The target is a type II toxin-antitoxin system HigB family toxin from Cyanobacteriota: MHLITRPRLLEDAEGFPKDIQKEVRAWCSVVKKAEWQCLDDIRSTYSRSVDKVGNFLVFNIKTCRLIVGFNYESQTLYYKYFLTHDEYDQEEWKNDPYFKKVEKE

The starting design is an 89-residue minibinder: MEGLLRELKRLVKEVLDEEDVEHFMNFQKRKFAEFEQKMQQNKGNKKMRRKILNDFAWELYNNLLLSITPDQKEQKKKFAKFVKKVRSL

Backbone model:
């Protein structure tokens, strides 16, 4: 699948310990080769380390949470947030307009 | 239609790298072509044409919102303005 944007994710990860940076790079490599069509496909690789919350997918990256949007038709993941456990529990990321769904005309 | 795709490309170039722009635009070009075909197939059916337009505009806006970070409020306004133009088709 294509990741929008891999450079931004890697840049944000630079503020974290090197073991977390390594896990982010490993995650990017898996995504690049993957052709996921649903959550069950993703769970074949990530098991309980991925879940769907609202319109987002949440991956466990050690103690951090990687939050992405998805479009299976375009084979695209969209990097939204890379958060510590405490930041994730504050739920500020749920204020994202895409999480709440865009109003239709 | 080429004018709208050219404008869309300009907008996404403001937030995406060249490879990501190409990937995004290749998908959106296909979706625009599908939209035009559905509209042509439904000439004279106002109810169906409204549904086709609303579904297309909604999907386009969601893909645009996915491409930005939450703090890019000016870019969100530009995307909303572009989608309003699409809704007037």
């Amino acid at each position: 699948m294509h990741l929008i944007t891999r450079p931004r994710l890697l840049e944000d990860a630079e503020g974290f310990p090197k073991d977390i940076q390594k896990e982010v790079r490993a995650w990017c490599s898996v995504v690049k080769k993957a052709e996921w069509q649903c959550l069950d496909d993703i769970r074949s690789t990530y098991s309980r380390s991925v879940d769907k919350v609202g319109n987002f997918l949440v991956f466990n990256i050690k103690t951090c949470r990687l939050i992405v949007g998805f479009n299976y038709e375009s084979q695209t993941l969209y990097y939204k947030y890379f958060l510590t456990h405490d930041e994730y529990d504050q739920e500020e990321w749920k204020n994202d307009p895409y999480f709440k769904k865009v109003e239709k005309e | 239609m080429e004018g709208l795709l050219r404008e869309l490309k300009r907008l996404v170039k403001e937030v995406l790298d060249e490879e990501d722009v190409e990937h995004f635009m290749n998908f959106q070009k296909r979706k625009f072509a599908e939209f035009e075909q559905k509209m042509q197939q439904n000439k004279g059916n106002k109810k169906m044409r409204r549904k086709i337009l609303n579904d297309f505009a909604w999907e386009l806006y969601n893909n645009l919102l996915l491409s930005i970070t939450p703090d890019q409020k000016e870019q969100k306004k530009k995307f909303a303005k572009f989608v309003k133009k699409v809704r007037s088709l």

The site spans several target strands and the helices beside them. Binder helix 2 lies against target H2, I4, E73, S74 and T76. Helix 3 and the following loop reach target G69, N71, Y78, K80, Y81, Y98 and K104, and helix 4 touches target P97. Nothing here is measured: all structures and effects on binding are a model's predictions. Each round edits the parent, the best design so far.

## Round 1: E19I + H23Q

Both edits fall in helix 2. E19 grazes target H2, while H23 rests on H2 and hydrogen bonds to target T76 and the S74 backbone. Predicted affinity decreases sharply, and the parent stays. The variant cannot be placed reliably on the target, so its contacts are unknown. Losing the histidine's interactions is a plausible cause, but the edits cannot be separated.

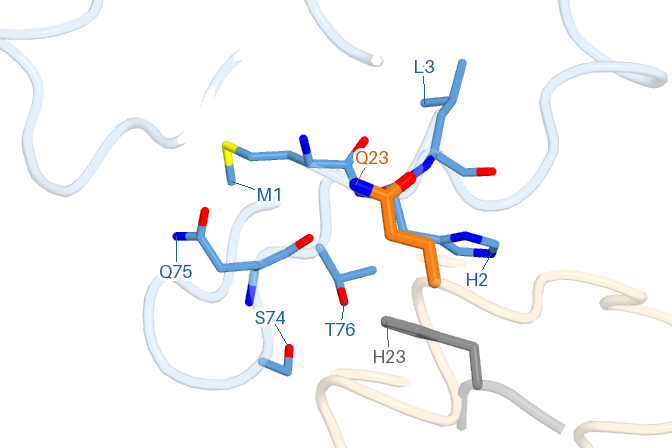
H23Q, laid onto the parent's pose near target H2, S74 and T76, with the old side chain gray, the new one orange and target residues blue. Each close-up shows one of several predicted models, with close polar atoms joined by dashes; only those that persist from model to model count as bonds in the text.

## Round 2: D17N + F27L

Loop residue D17 brushes target P7, and F27 in helix 2 lies against target E73 and S74. The pair brings a large decrease in predicted affinity and is dropped. No dependable pose emerges. Leucine may cover this patch less well than a flat ring, although D17N could also contribute.

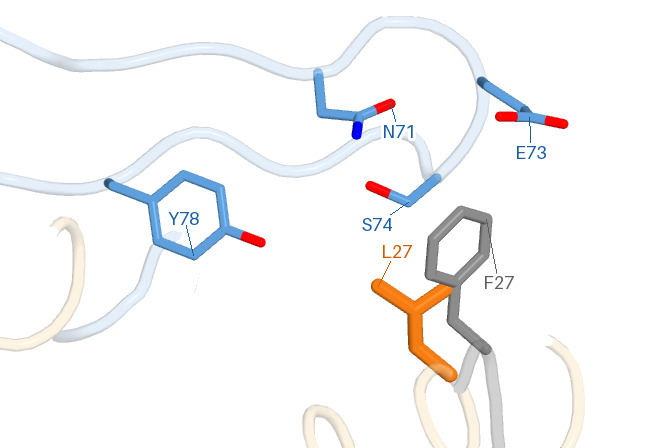
F27L beside target N71, E73, S74 and Y78.

## Round 3: N45D

N45 sits in a binder loop with no lasting target contact. Predicted affinity is essentially unchanged, so the parent stays. Aspartate finds no partner either, which probably explains why the added charge matters little.

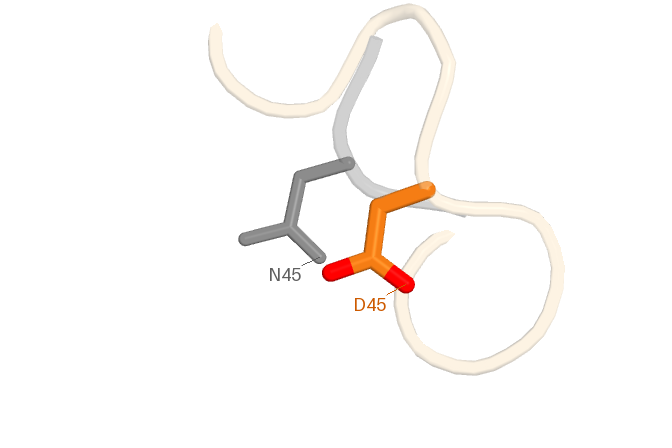
N45D, with no target residue near enough to draw.

## Round 4: F27D

This edit replaces the ring lying on target E73 and S74 with a short acid. Predicted affinity decreases, and the edit is discarded. The pose is uncertain, but aspartate would offer less packing surface and could repel E73. As with leucine, the missing ring may matter.

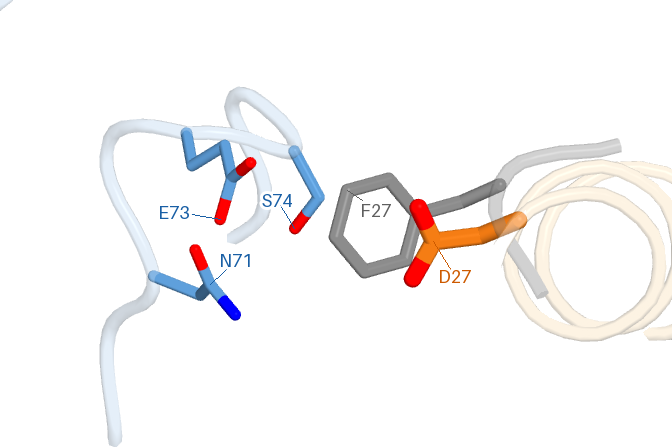
F27D near target N71, E73 and S74.

## Round 5: F24H + R30K

In helix 2, F24 only skims target Y78, and R30 is just within reach of target E73. Predicted affinity holds about level, and neither edit is kept. The new histidine has no stable contact, while lysine retains the faint touch on E73. Little seems to be at stake in these swaps.

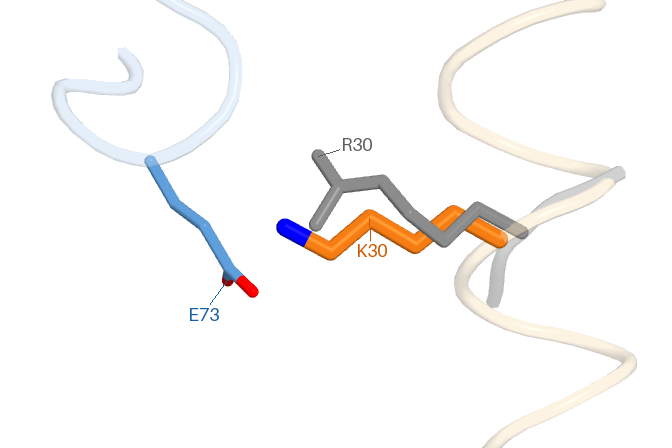
R30K beside target E73.

## Round 6: K76E

K76 in helix 4 leans on target P97, and the edit reverses its charge. Predicted affinity increases, and K76E enters the parent. Glutamate leans on the same proline, so the contacts do not explain the gain. A better match of charges at longer range is one possibility.

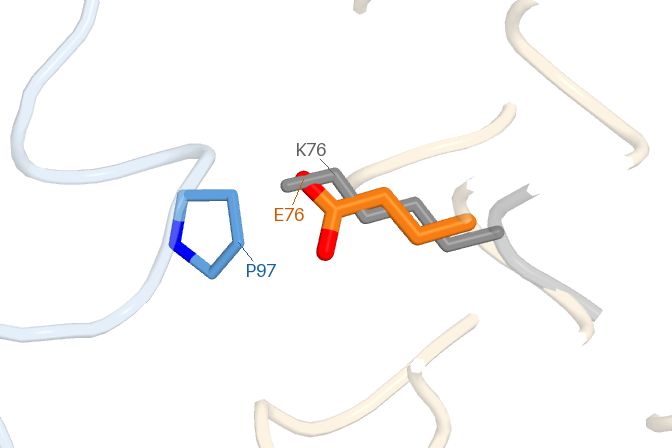
K76E against target P97.

## Round 7: E19S + H23N

In this parent, E19 and H23 both pack against target H2, and H23 hydrogen bonds to target T76. Predicted affinity decreases steeply, and the pair is rejected. S19 loses contact. N23 touches and hydrogen bonds to H2, but the T76 bond is gone. Asparagine may be too short to span both partners, though E19S may share the cost.

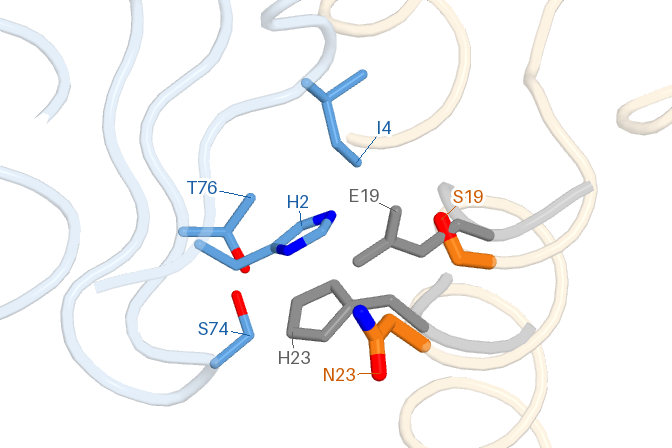
E19S + H23N with target H2, I4, S74 and T76.

## Round 8: D71E

Binder D71, in the loop after helix 3, has no regular partner on the target. There is no appreciable change in predicted affinity, and the parent stands. Glutamate preserves the charge, and its extra methylene brings no new contact.

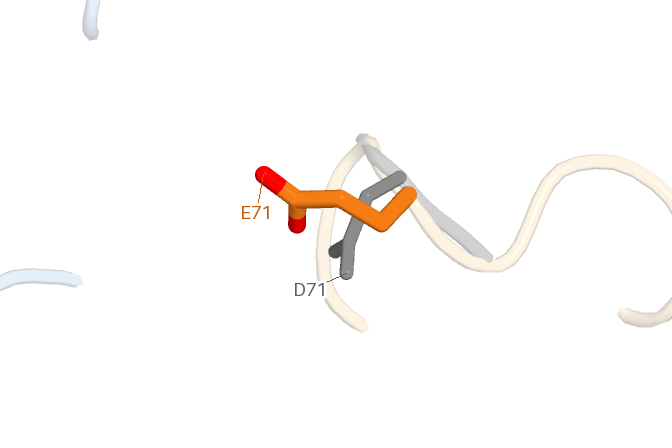
D71E, with no target residue close enough to show.

## Round 9: D20P + E76I

D20 in helix 2 hydrogen bonds to target H2 and rests on target I4, while E76 touches target P97. Predicted affinity decreases, so both edits are dropped. The I4 and P97 contacts survive, but the hydrogen bond disappears, as does binder E19's packing against H2. Binder E59 is no longer near the like charge of target E73. The loosened hold on H2 may be responsible, as may removing the glutamate gained in round 6.

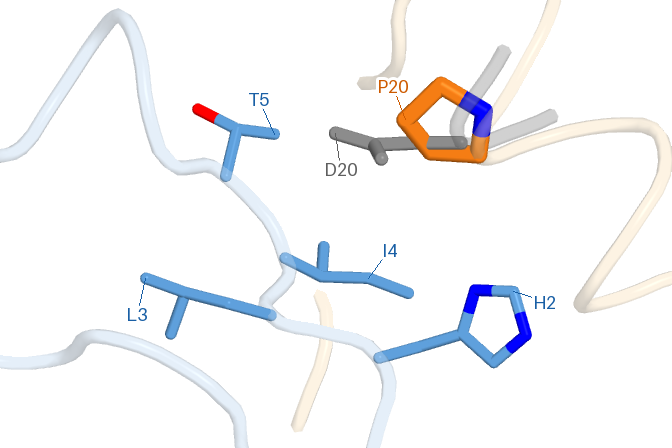
D20P beside target H2, L3, I4 and T5.

## Round 10: D20A + F27Y

D20 engages target H2 and I4, and F27 covers target E73 and S74. Together the edits greatly decrease predicted affinity, and the parent is retained. Y27 keeps the packing and adds a hydrogen bond to E73. A20 still touches I4 but loses the bond to H2, making it the likelier cause, although tyrosine is not tested alone.

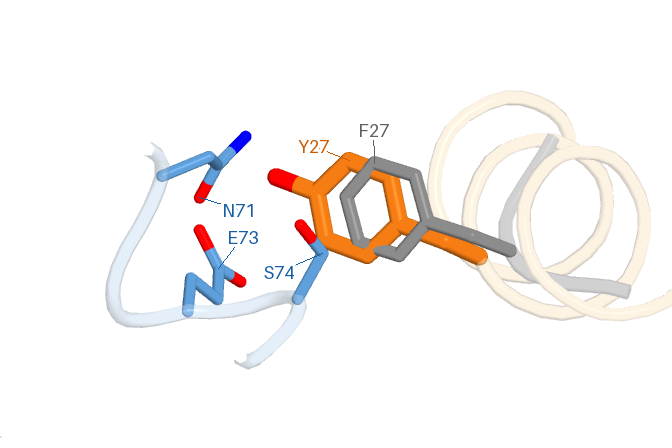
F27Y with target N71, E73 and S74.

## Round 11: K31H

K31 in helix 2 forms a salt bridge with target E73. Predicted affinity decreases sharply, so lysine stays. Histidine, shorter and mostly neutral, makes no lasting contact, and the hydrogen bond from binder N63 to target N71 also vanishes. These losses apparently outweigh any relief from binder E59 no longer sitting near E73.

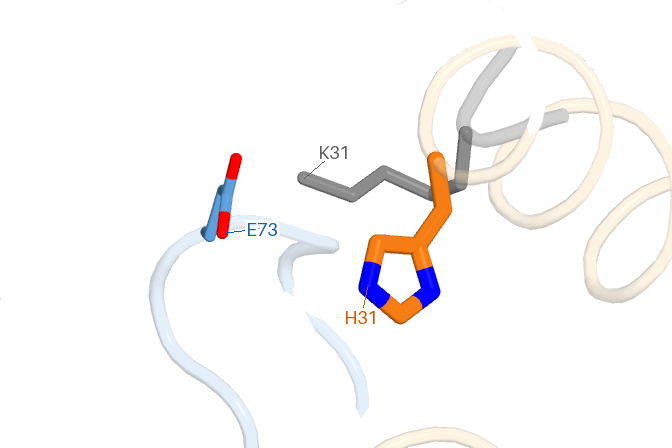
K31H near target E73.

## Round 12: D20F

An aromatic ring replaces the aspartate that bonds to target H2 and touches I4. The result is a large decrease in predicted affinity, and the edit is discarded. F20 lies against target I4 and T5, but H2 loses both the hydrogen bond and its packing with binder E19. Added bulk seems a poor substitute for the polar contact.

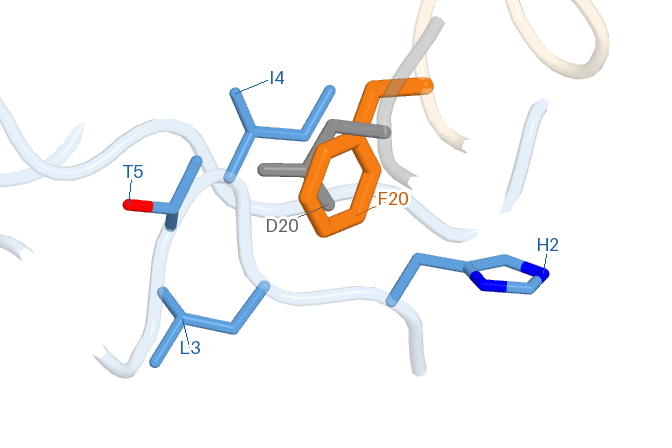
D20F beside target H2, L3, I4 and T5.

## Round 13: S67A + Q72F

S67, at the end of helix 3, lightly touches target R8 and Y78. Q72, in the next loop, has no consistent contact. Predicted affinity increases, and both edits are carried forward. A67 only grazes Y78 and F72 finds no partner, while binder T69 now packs against target K80 and E19 loses its packing on target H2. The loop may settle more favorably, but neither edit can be credited alone.

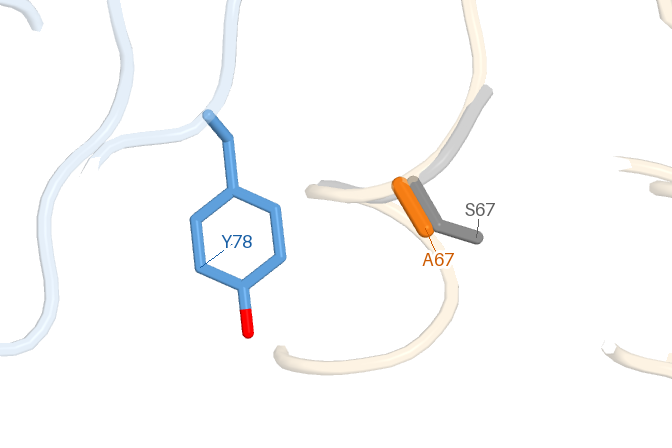
S67A near target Y78.

## Round 14: D20E

This edit lengthens the acid that meets target H2 and I4. Predicted affinity decreases, and aspartate is kept. E20 rests on target I4 and T5 without bonding to H2. Since the charge is the same, the placement of the carboxylate appears to matter.

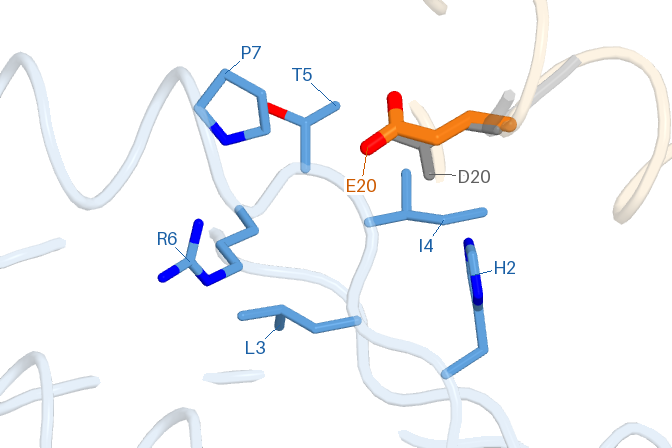
D20E alongside target H2, I4 and T5.

## Round 15: D20Y + H23W

D20 hydrogen bonds to target H2 and touches I4, while H23 bonds to target T76 and touches H2. Predicted affinity decreases greatly, leaving the parent in place. Y20 lies on target I4 and T5 and bonds to the L3 backbone, and W23 still touches H2. Both original hydrogen bonds are lost, and the new contacts apparently cannot replace them.

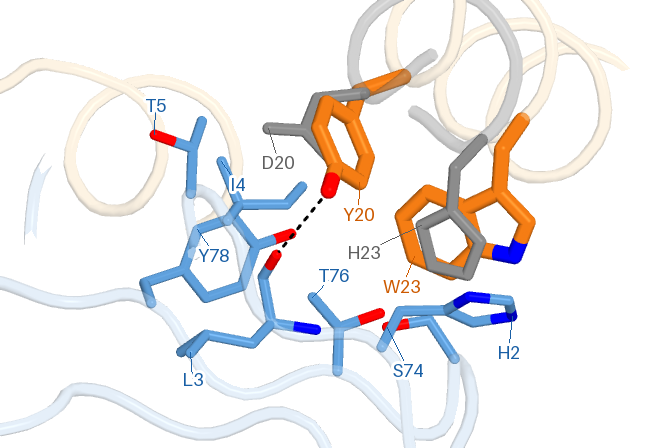
D20Y + H23W among target H2, L3, I4, T5 and T76.

## Round 16: Y61E

Y61 in helix 3 makes no sustained contact with the target. An increase in predicted affinity brings the edit into the parent. E61 packs against target K101 and forms a salt bridge with it, and binder N62 gains a hydrogen bond to the same lysine. Binder E59 also ceases to sit near target E73. Engaging K101 is the likely source of the gain.

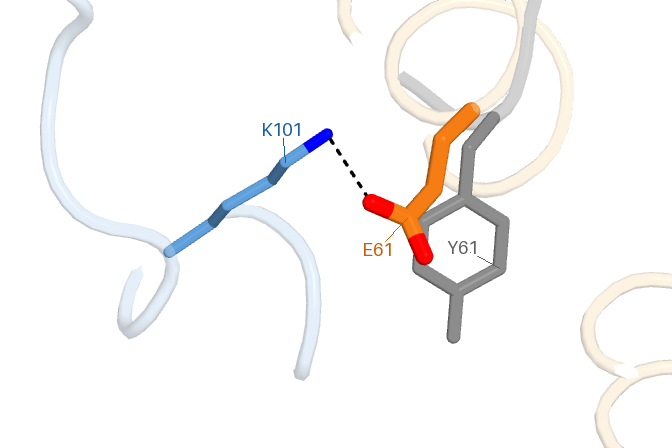
Y61E beside target K101.

## Round 17: L16Y + W58Q

Loop residue L16 rests on target I4. W58 in helix 3 lies against target K101 and hydrogen bonds to it through its own backbone. Predicted affinity decreases sharply, and neither edit is kept. Y16 still touches I4, but Q58 loses contact, and E61 loses its salt bridge and packing with K101. Binder L66 gains a backbone bond to target K80, and binder E59 replaces E34 near target E73. Tryptophan may hold K101 in place for E61, though L16Y could contribute to the loss.

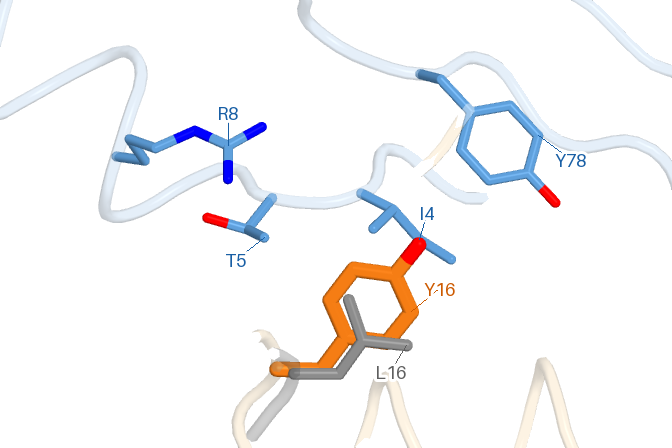
L16Y near target I4, T5, R8 and Y78.

## What the target wants

The best design carries Y61E + S67A + Q72F + K76E, with a confidently modelled interface and a predicted affinity far above the start: MEGLLRELKRLVKEVLDEEDVEHFMNFQKRKFAEFEQKMQQNKGNKKMRRKILNDFAWELENNLLLAITPDFKEQEKKFAKFVKKVRSL

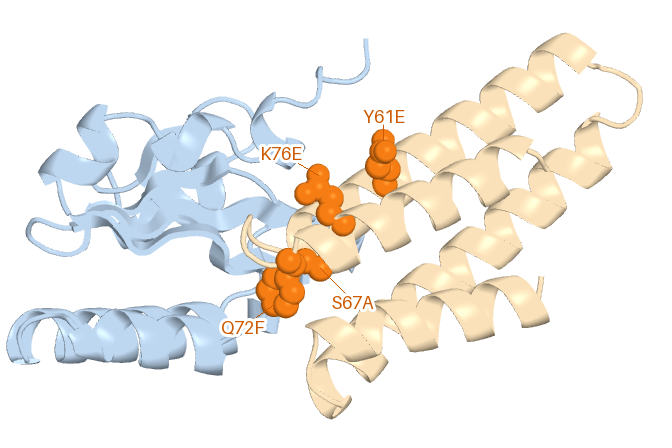
The whole final complex, with the target pale blue, the binder pale orange and side chains that differ from the start as orange spheres.

On helix 2, the predictions favor precisely placed polar groups. Position 20 wants aspartate, since every replacement tried, even glutamate, loses the hydrogen bond to target H2. Histidine at 23 spans target H2, S74 and T76, although it is only tested in paired edits. Target E73 is served by phenylalanine packing at 27 and a lysine salt bridge at 31, joined in the final model by another from R30.

On helix 3, the predictions favor surrounding target K101 with an acid at 61, asparagine at 62 and probably tryptophan at 58. Binder L65 and L66 supply hydrophobic packing around target Y98, and the backbones of L65 and I68 bond to target K80, though no edit tests these positions. Glutamate is preferred to lysine at 76, and A67 and F72 are favored as a pair, for less clear reasons.

The predictions argue against trading the hydrogen bonds at 20 and 23 for bulk, placing an acid at 27, removing the charge at 31, or disturbing the group around target K101.